# Substitutions in a minibinder against a COQ10 START domain protein

The target is the coenzyme Q-binding protein COQ10 START domain-containing protein from the Terrabacteria group.

Target sequence: MAVGTGGGASGGRPDGLDSADPGAVERRVFVHATPRIVWATLHDPAATGLLFPELKLGPAAPAWPAAATTRSARARLGLLRDTARVESLEARPEARFRVRVTASGFDSEWSWRLEPVAGGTRVIHAATFEPFDRWTGILVRLGRATLASRVEAHLRELKDRAEAAQRASNPVT

Starting binder sequence: SAEEEVRALLEEIQEILSKMGPEYREFREALALAQFLFEENVKKAEESDSGEVKREVEEFNRALAEVLKPFLEEVKRAAQ

A model of the two together, with the target as the first chain:
Amino acid sequence: MAVGTGGGASGGRPDGLDSADPGAVERRVFVHATPRIVWATLHDPAATGLLFPELKLGPAAPAWPAAATTRSARARLGLLRDTARVESLEARPEARFRVRVTASGFDSEWSWRLEPVAGGTRVIHAATFEPFDRWTGILVRLGRATLASRVEAHLRELKDRAEAAQRASNPVT
Amino acid sequence: SAEEEVRALLEEIQEILSKMGPEYREFREALALAQFLFEENVKKAEESDSGEVKREVEEFNRALAEVLKPFLEEVKRAAQ
């Protein structure tokens, strides 16, 4: 059984594989909820801030999150205000979700993998950043720990919300 | 402080870029990423009572300032 760390109380992090790609961050957490509930929580409109706290996502198209569907968004990075676009790259219910986020500040890919395990779900969450130029490459490398903290925060919030939803629906048996 | 220095650098870069054309998208994207990283670290320091966390954020801000200085010079050259 995989055990993730949802908080930093002990100083330990979720086990993660830092890939050879310098712009990639991956973390994992154990969630006491079924993959169905985790999937529903990930796509709950109330959870949109989990993915992109600097984005306000527009309405989902009826087919969202089917692959190739998109959502508009508004990005606020400091004083910059810009339009952003979120494209679903892959959506396999209860198993995998990948999106591309395109904004004037950077281009990135975010992914979630849901693996059923005893007592719940192991969630693997990753982000990659595609630098457009030398400066964004330098900044991604400098800010790797900051970006990893965002990935960990996404997992903590997903875990908290999914476990609450599981409790409200019924304990996992 | 390193935080005040980063804030000043970011503001100066943004002021220069606000007067430049759309062909400088790459500069605007780098500025946006730098602003995001800065704001996340400032928030982390504000929310923590840990001296170690505050020191780590100060070190990050010093490193960010050292990246932003040559970035500013490149933006100035492009603006001429």
């Amino acid at each position: 059984m995989a055990v993730g760390t949802g908080g930093g109380a002990s100083g330990g992090r979720p086990d993660g594989l830092d890939s050879a790609d310098p712009g990639a961050v991956e973390r994992r957490v154990f969630v006491h909820a079924t993959p169905r509930i985790v999937w529903a929580t990930l796509h709950d409109p109330a959870a949109t801030g989990l993915l992109f706290p600097e984005l306000k996502l527009g309405p989902a198209a009826p087919a969202w999150p089917a692959a190739a569907t998109t959502r508009s968004a508004r990005a606020r990075l400091g004083l910059l205000r810009d339009t952003a676009r979120v494209e679903s790259l892959e959506a396999r219910p209860e198993a995998r979700f990948r999106v591309r986020v395109t904004a004037s500040g950077f281009d990135s890919e975010w992914s979630w993998r849901l693996e059923p395990v005893a007592g719940g779900t192991r969630v693997i969450h990753a982000a990659t950043f595609e630098p457009f130029d030398r400066w964004t490459g330098i900044l991604v490398r400098l800010g790797r720990a900051t970006l990893a903290s965002r990935v960990e925060a996404h997992l903590r919030e997903l875990k908290d919300r999914a476990e609450a939803a599981q409790r409200a629906s019924n304990p996992v048996t | 402080s390193a935080e005040e220095e980063v804030r000043a650098l970011l503001e100066e870069i943004q002021e220069i870029l606000s007067k430049m054309g759309p062909e400088y998208r790459e500069f605007r994207e780098a500025l946006a990423l730098a602003q995001f990283l800065f704001e996340e670290n400032v928030k982390k320091a504000e929310e923590s009572d840990s001296g170690e966390v505050k020191r780590e954020v100060e070190e990050f801000n010093r490193a960010l300032a050292e990246v932003l200085k040559p970035f500013l010079e490149e933006v100035k050259r492009a603006a001429q």

All structures and binding effects described here are predicted by computation, and none has been measured.

## A30Y

The A30Y mutant is expected to be a much weaker binder than the starting design, which remains the incumbent. A30, in binder helix 2, only grazes the target's W135, T136 and L139. Tyrosine packs against them, but binder E26 loses contact with target D133, and binder P70 with W135. The ring probably needs more room than this spot offers.

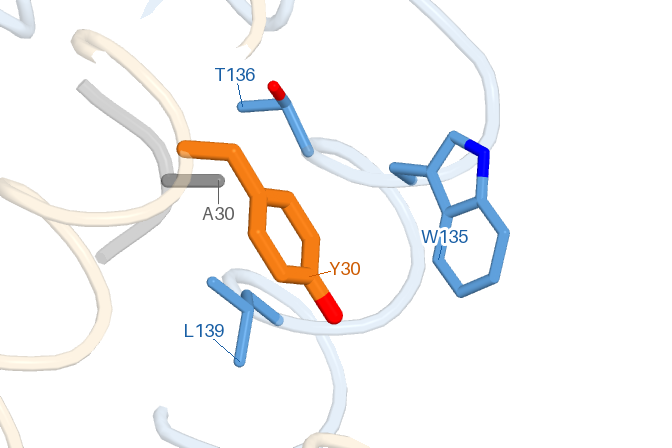
A30Y beside target W135, T136 and L139, with the old side chain gray, the new one orange and target residues blue. Each close-up shows one of several predicted models, with close polar atoms joined by dashes; the discussion ignores those that don't recur across predictions.

## V67Y

V67Y is predicted to diminish binding and is dropped. In binder helix 3, valine rests against the target's W135 and I138. Tyrosine keeps both, reaches L139 and hydrogen-bonds to the W135 backbone. However, W135 loses its packing with binder P70 and its hydrogen bond with binder E74, suggesting that the added bulk unsettles its neighbors.

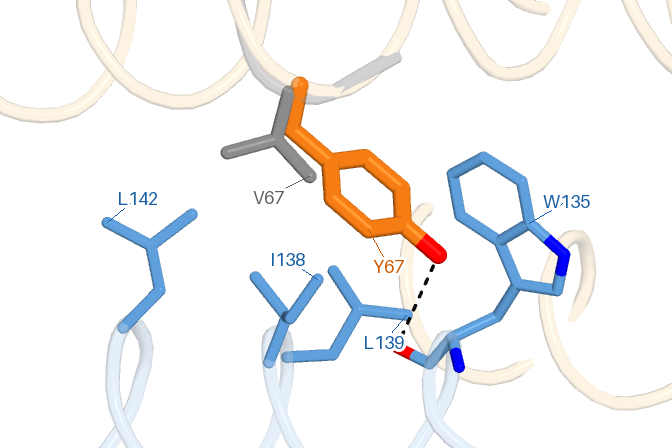
V67Y with target W135, I138, L139 and L142.

## F36K

For F36K, the predicted effect is strongly negative, so phenylalanine stays. This helix 2 ring lies against the target's E54 and L77. Lysine could in principle pair with E54, but the mutant cannot be placed reliably on the target. Losing the nonpolar cover over L77 is a plausible cause.

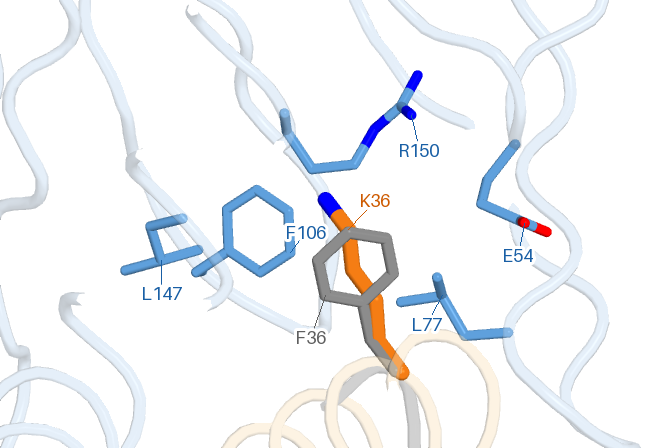
F36K overlaid on the incumbent's pose, with target E54, L77, F106, L147 and R150.

## R28L

R28L leaves predicted binding about the same and is not kept. The helix 2 arginine only brushes target L80, and leucine finds no lasting partner. A new contact between binder Q14 and target L79 brings no evident benefit.

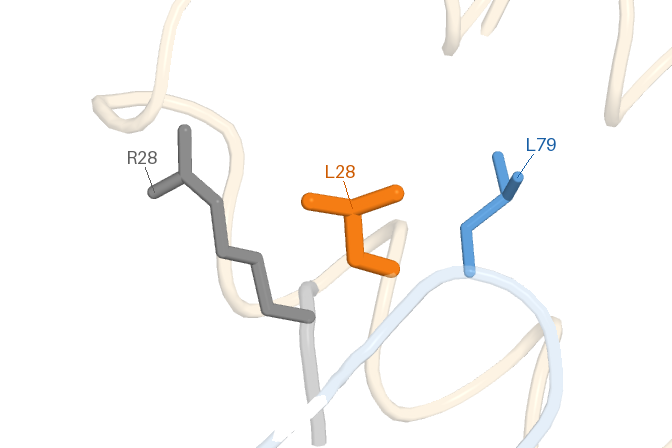
R28L with target L79.

## A34D

A34D is predicted to diminish binding sharply and is discarded. The helix 2 alanine sits against target L139, whereas the mutant has no dependable binding arrangement. Pressing a carboxylate against leucine would likely strip away its water without supplying a polar partner.

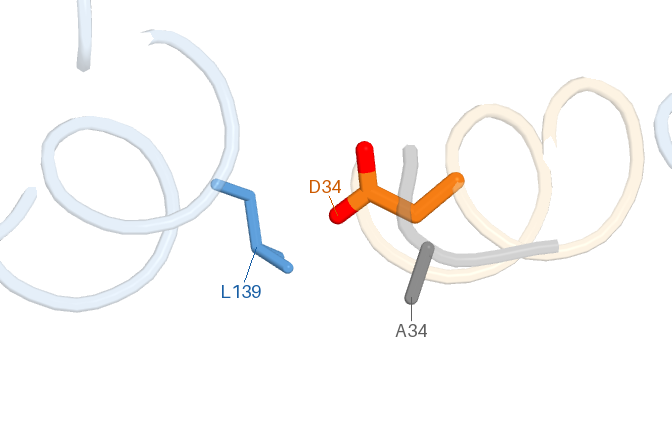
A34D overlaid on the incumbent's pose, with target L139.

## E29F

E29F is predicted to boost binding, and this mutant becomes the incumbent. The helix 2 glutamate touches the target's S104, G105 and F132, close to the like charge of D133. Phenylalanine keeps S104 and G105 and adds target L77, L80, A103, F106 and T136. Filling this largely nonpolar pocket probably helps, as may the relief of charge repulsion.

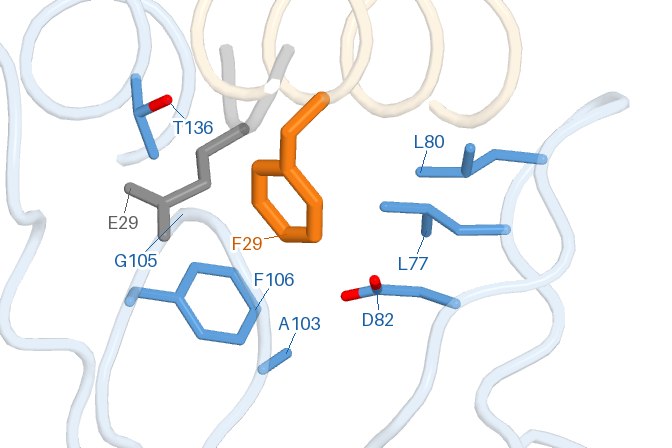
E29F with target L77, L80, D82, A103, G105, F106 and T136.

## A32G

The predicted effect of A32G is positive, so it joins E29F in the incumbent. Alanine, a helical turn from binder F29, packs against the target's L77 and L80, while glycine only skims these and G78. The contacts do not explain the gain, especially as glycine usually destabilizes helices, though removing the methyl group might ease crowding.

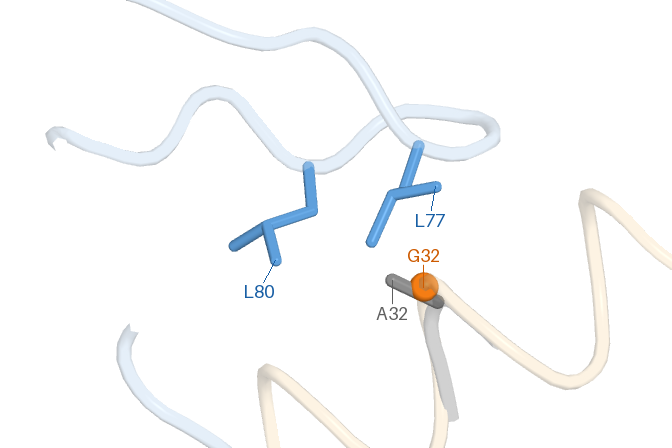
A32G with target L77 and L80.

## F29L

With F29L, the design is expected to be a weaker binder, and F29 is retained. Leucine still meets the target's L80, G105, F106 and T136, but gives up L77, A103 and S104. Although binder L33 gains contact with T136, the smaller side chain apparently fills the pocket less well than the ring.

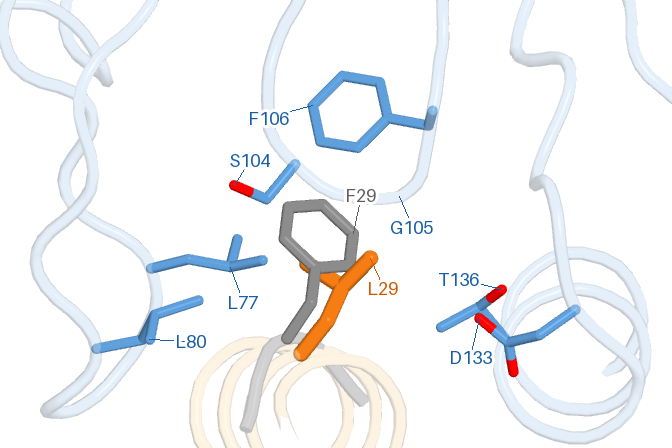
F29L with target L77, L80, S104, G105, F106, D133 and T136.

## R28K

The predicted effect of R28K is neutral, and arginine stays. Both side chains merely graze target L80, and a new contact between binder F27 and target W135 makes little difference. As with R28L, the position looks peripheral.

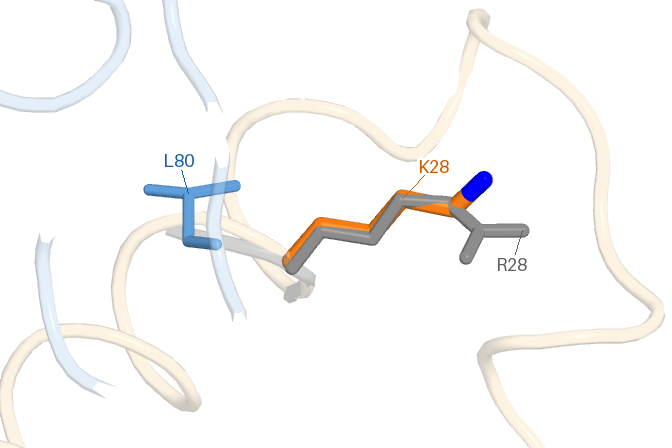
R28K with target L80.

## F29Q

F29Q has a strongly negative predicted effect and is rejected. Q29 touches the target's G105, F106 and D107 and hydrogen-bonds to the backbones of G105 and D107, but abandons the rest of the pocket, including L77 and L80. Neither these bonds nor extra packing by binder L33 and L37 seems to replace the ring's nonpolar surface.

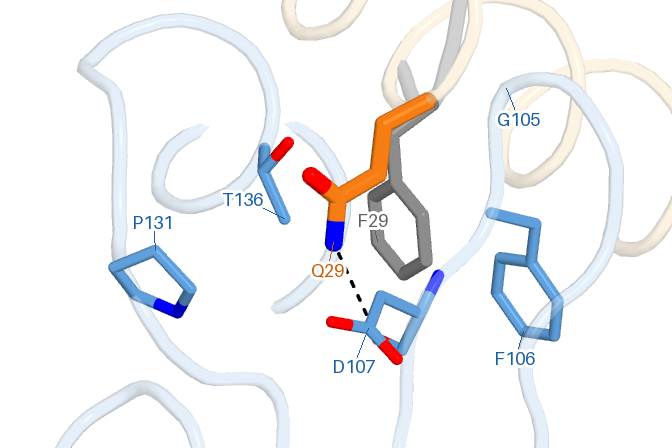
F29Q, with the incumbent overlaid on the mutant's pose, beside target G105, F106, D107, P131 and T136.

## L37Y

The L37Y mutant is expected to bind about as well as the incumbent, which stands. In helix 2, leucine lies along the target's L139, G143 and T146. Tyrosine adds target L147 and a hydrogen bond to the L139 backbone, gains perhaps offset by the cost of dehydrating its hydroxyl.

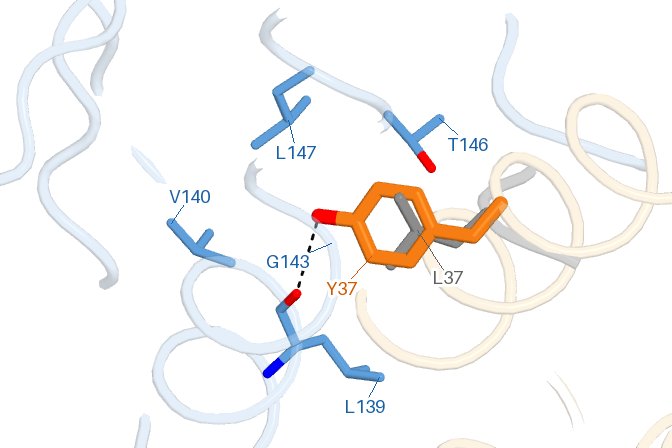
L37Y with target L139, V140, G143, T146 and L147.

## L37I

Predicted binding hardly changes with L37I, so leucine is kept. Isoleucine holds the target's G143 and T146 but loses L139. Together with L37Y, this suggests that the site accepts hydrophobic side chains of several shapes.

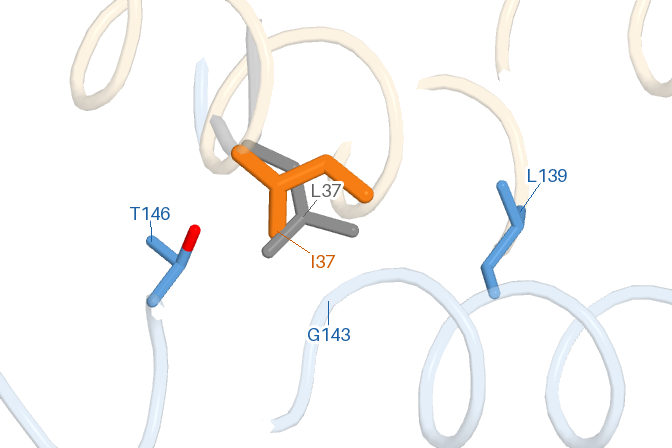
L37I with target L139, G143 and T146.

## E26D

E26D has no clear predicted effect and is not adopted. Either acid at this helix 2 position rests against target D133, so shortening the side chain leaves the like charges close together. Binder A30 gains contact with target W135, without apparent advantage.

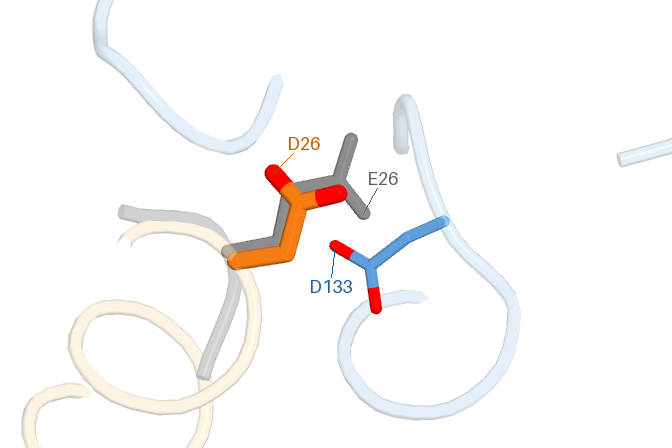
E26D with target D133.

## F60H

F60H is predicted neither to boost nor to diminish binding, and the incumbent holds. Histidine preserves this helix 3 position's packing against target L142 and adds a hydrogen bond to its backbone. Meanwhile, binder N41 loses its hydrogen bond to target T146, so the changes may cancel.

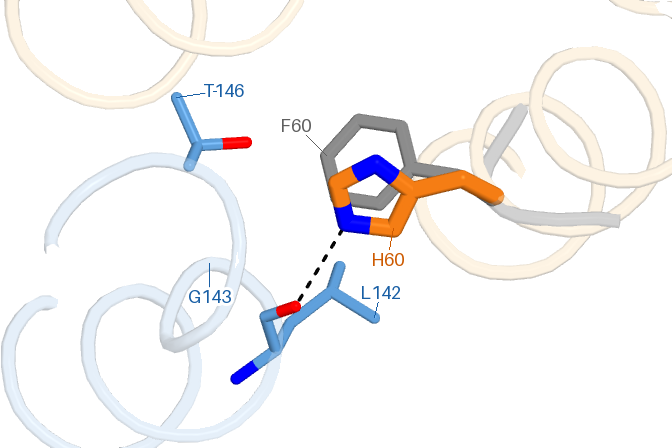
F60H with target L142, G143 and T146.

## E26N

For E26N, the predicted effect is negligible, and glutamate remains. Asparagine removes the like charge beside target D133 but makes only glancing contact with it and S104. Either the repulsion is minor or the lost packing offsets its removal.

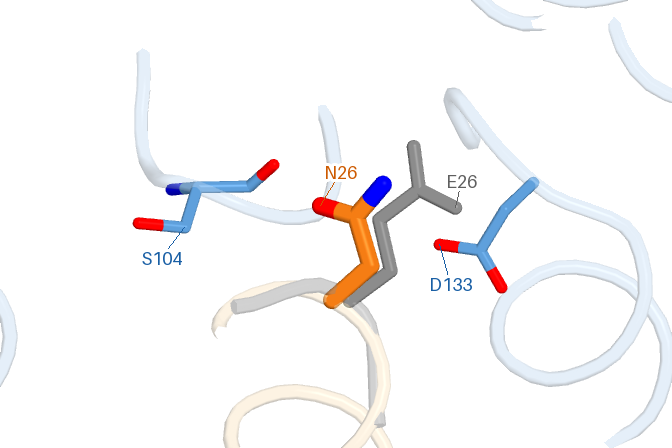
E26N with target S104 and D133.

## E39A

E39A leaves expected binding essentially unchanged and is not carried forward. The helix 2 glutamate scarcely reaches target G78, and alanine makes no consistent contact, so this position probably contributes little.

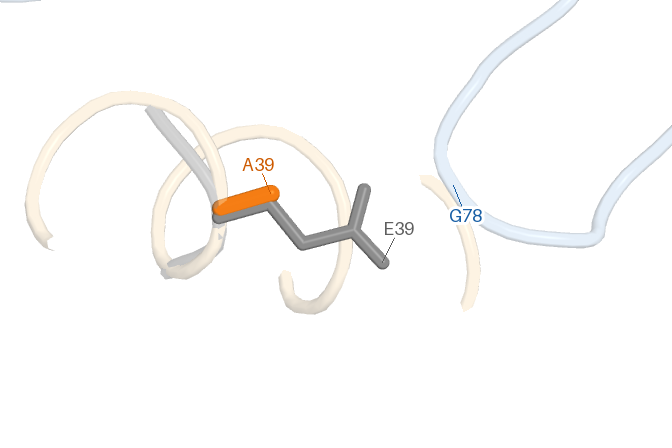
E39A with target G78.

## The design with E29F and A32G

The best design overall carries E29F and A32G. It is expected to be a much stronger binder than the starting design, and its interface is predicted with confidence.

Final binder sequence: SAEEEVRALLEEIQEILSKMGPEYREFRFALGLAQFLFEENVKKAEESDSGEVKREVEEFNRALAEVLKPFLEEVKRAAQ

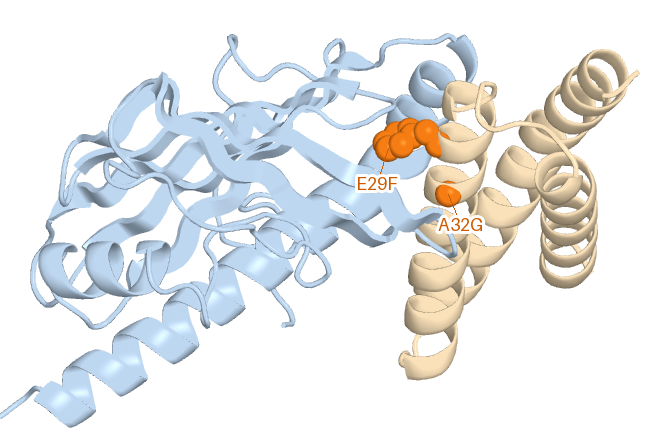
The final complex, with the target pale blue, the binder pale orange and the E29F and A32G substitutions as orange spheres.

## What this target wants from a binder

The predictions favor a mostly nonpolar face on binder helices 2 and 3. At position 29, phenylalanine suits the pocket around target L77, L80 and F106 better than leucine, glutamine or glutamate. With that ring present, glycine is preferred to alanine at 32. Binder F36 also covers target L77, while binder L33, A34 and L37 gather around target L139.

On helix 3, binder F60 and L64 meet target L142, and binder V67, P70, F71 and E74 surround target W135. Binder R25, Q35, N41 and E74 supply modelled hydrogen bonds, though no substitution tests them.

The predictions tolerate tyrosine or isoleucine at binder position 37, histidine at 60, and the substitutions tried at 26, 28 and 39. They disfavor charge in the nonpolar core, as in A34D and F36K, and favor keeping compact side chains at 30 and 67, where tyrosine gains contacts at the expense of existing ones.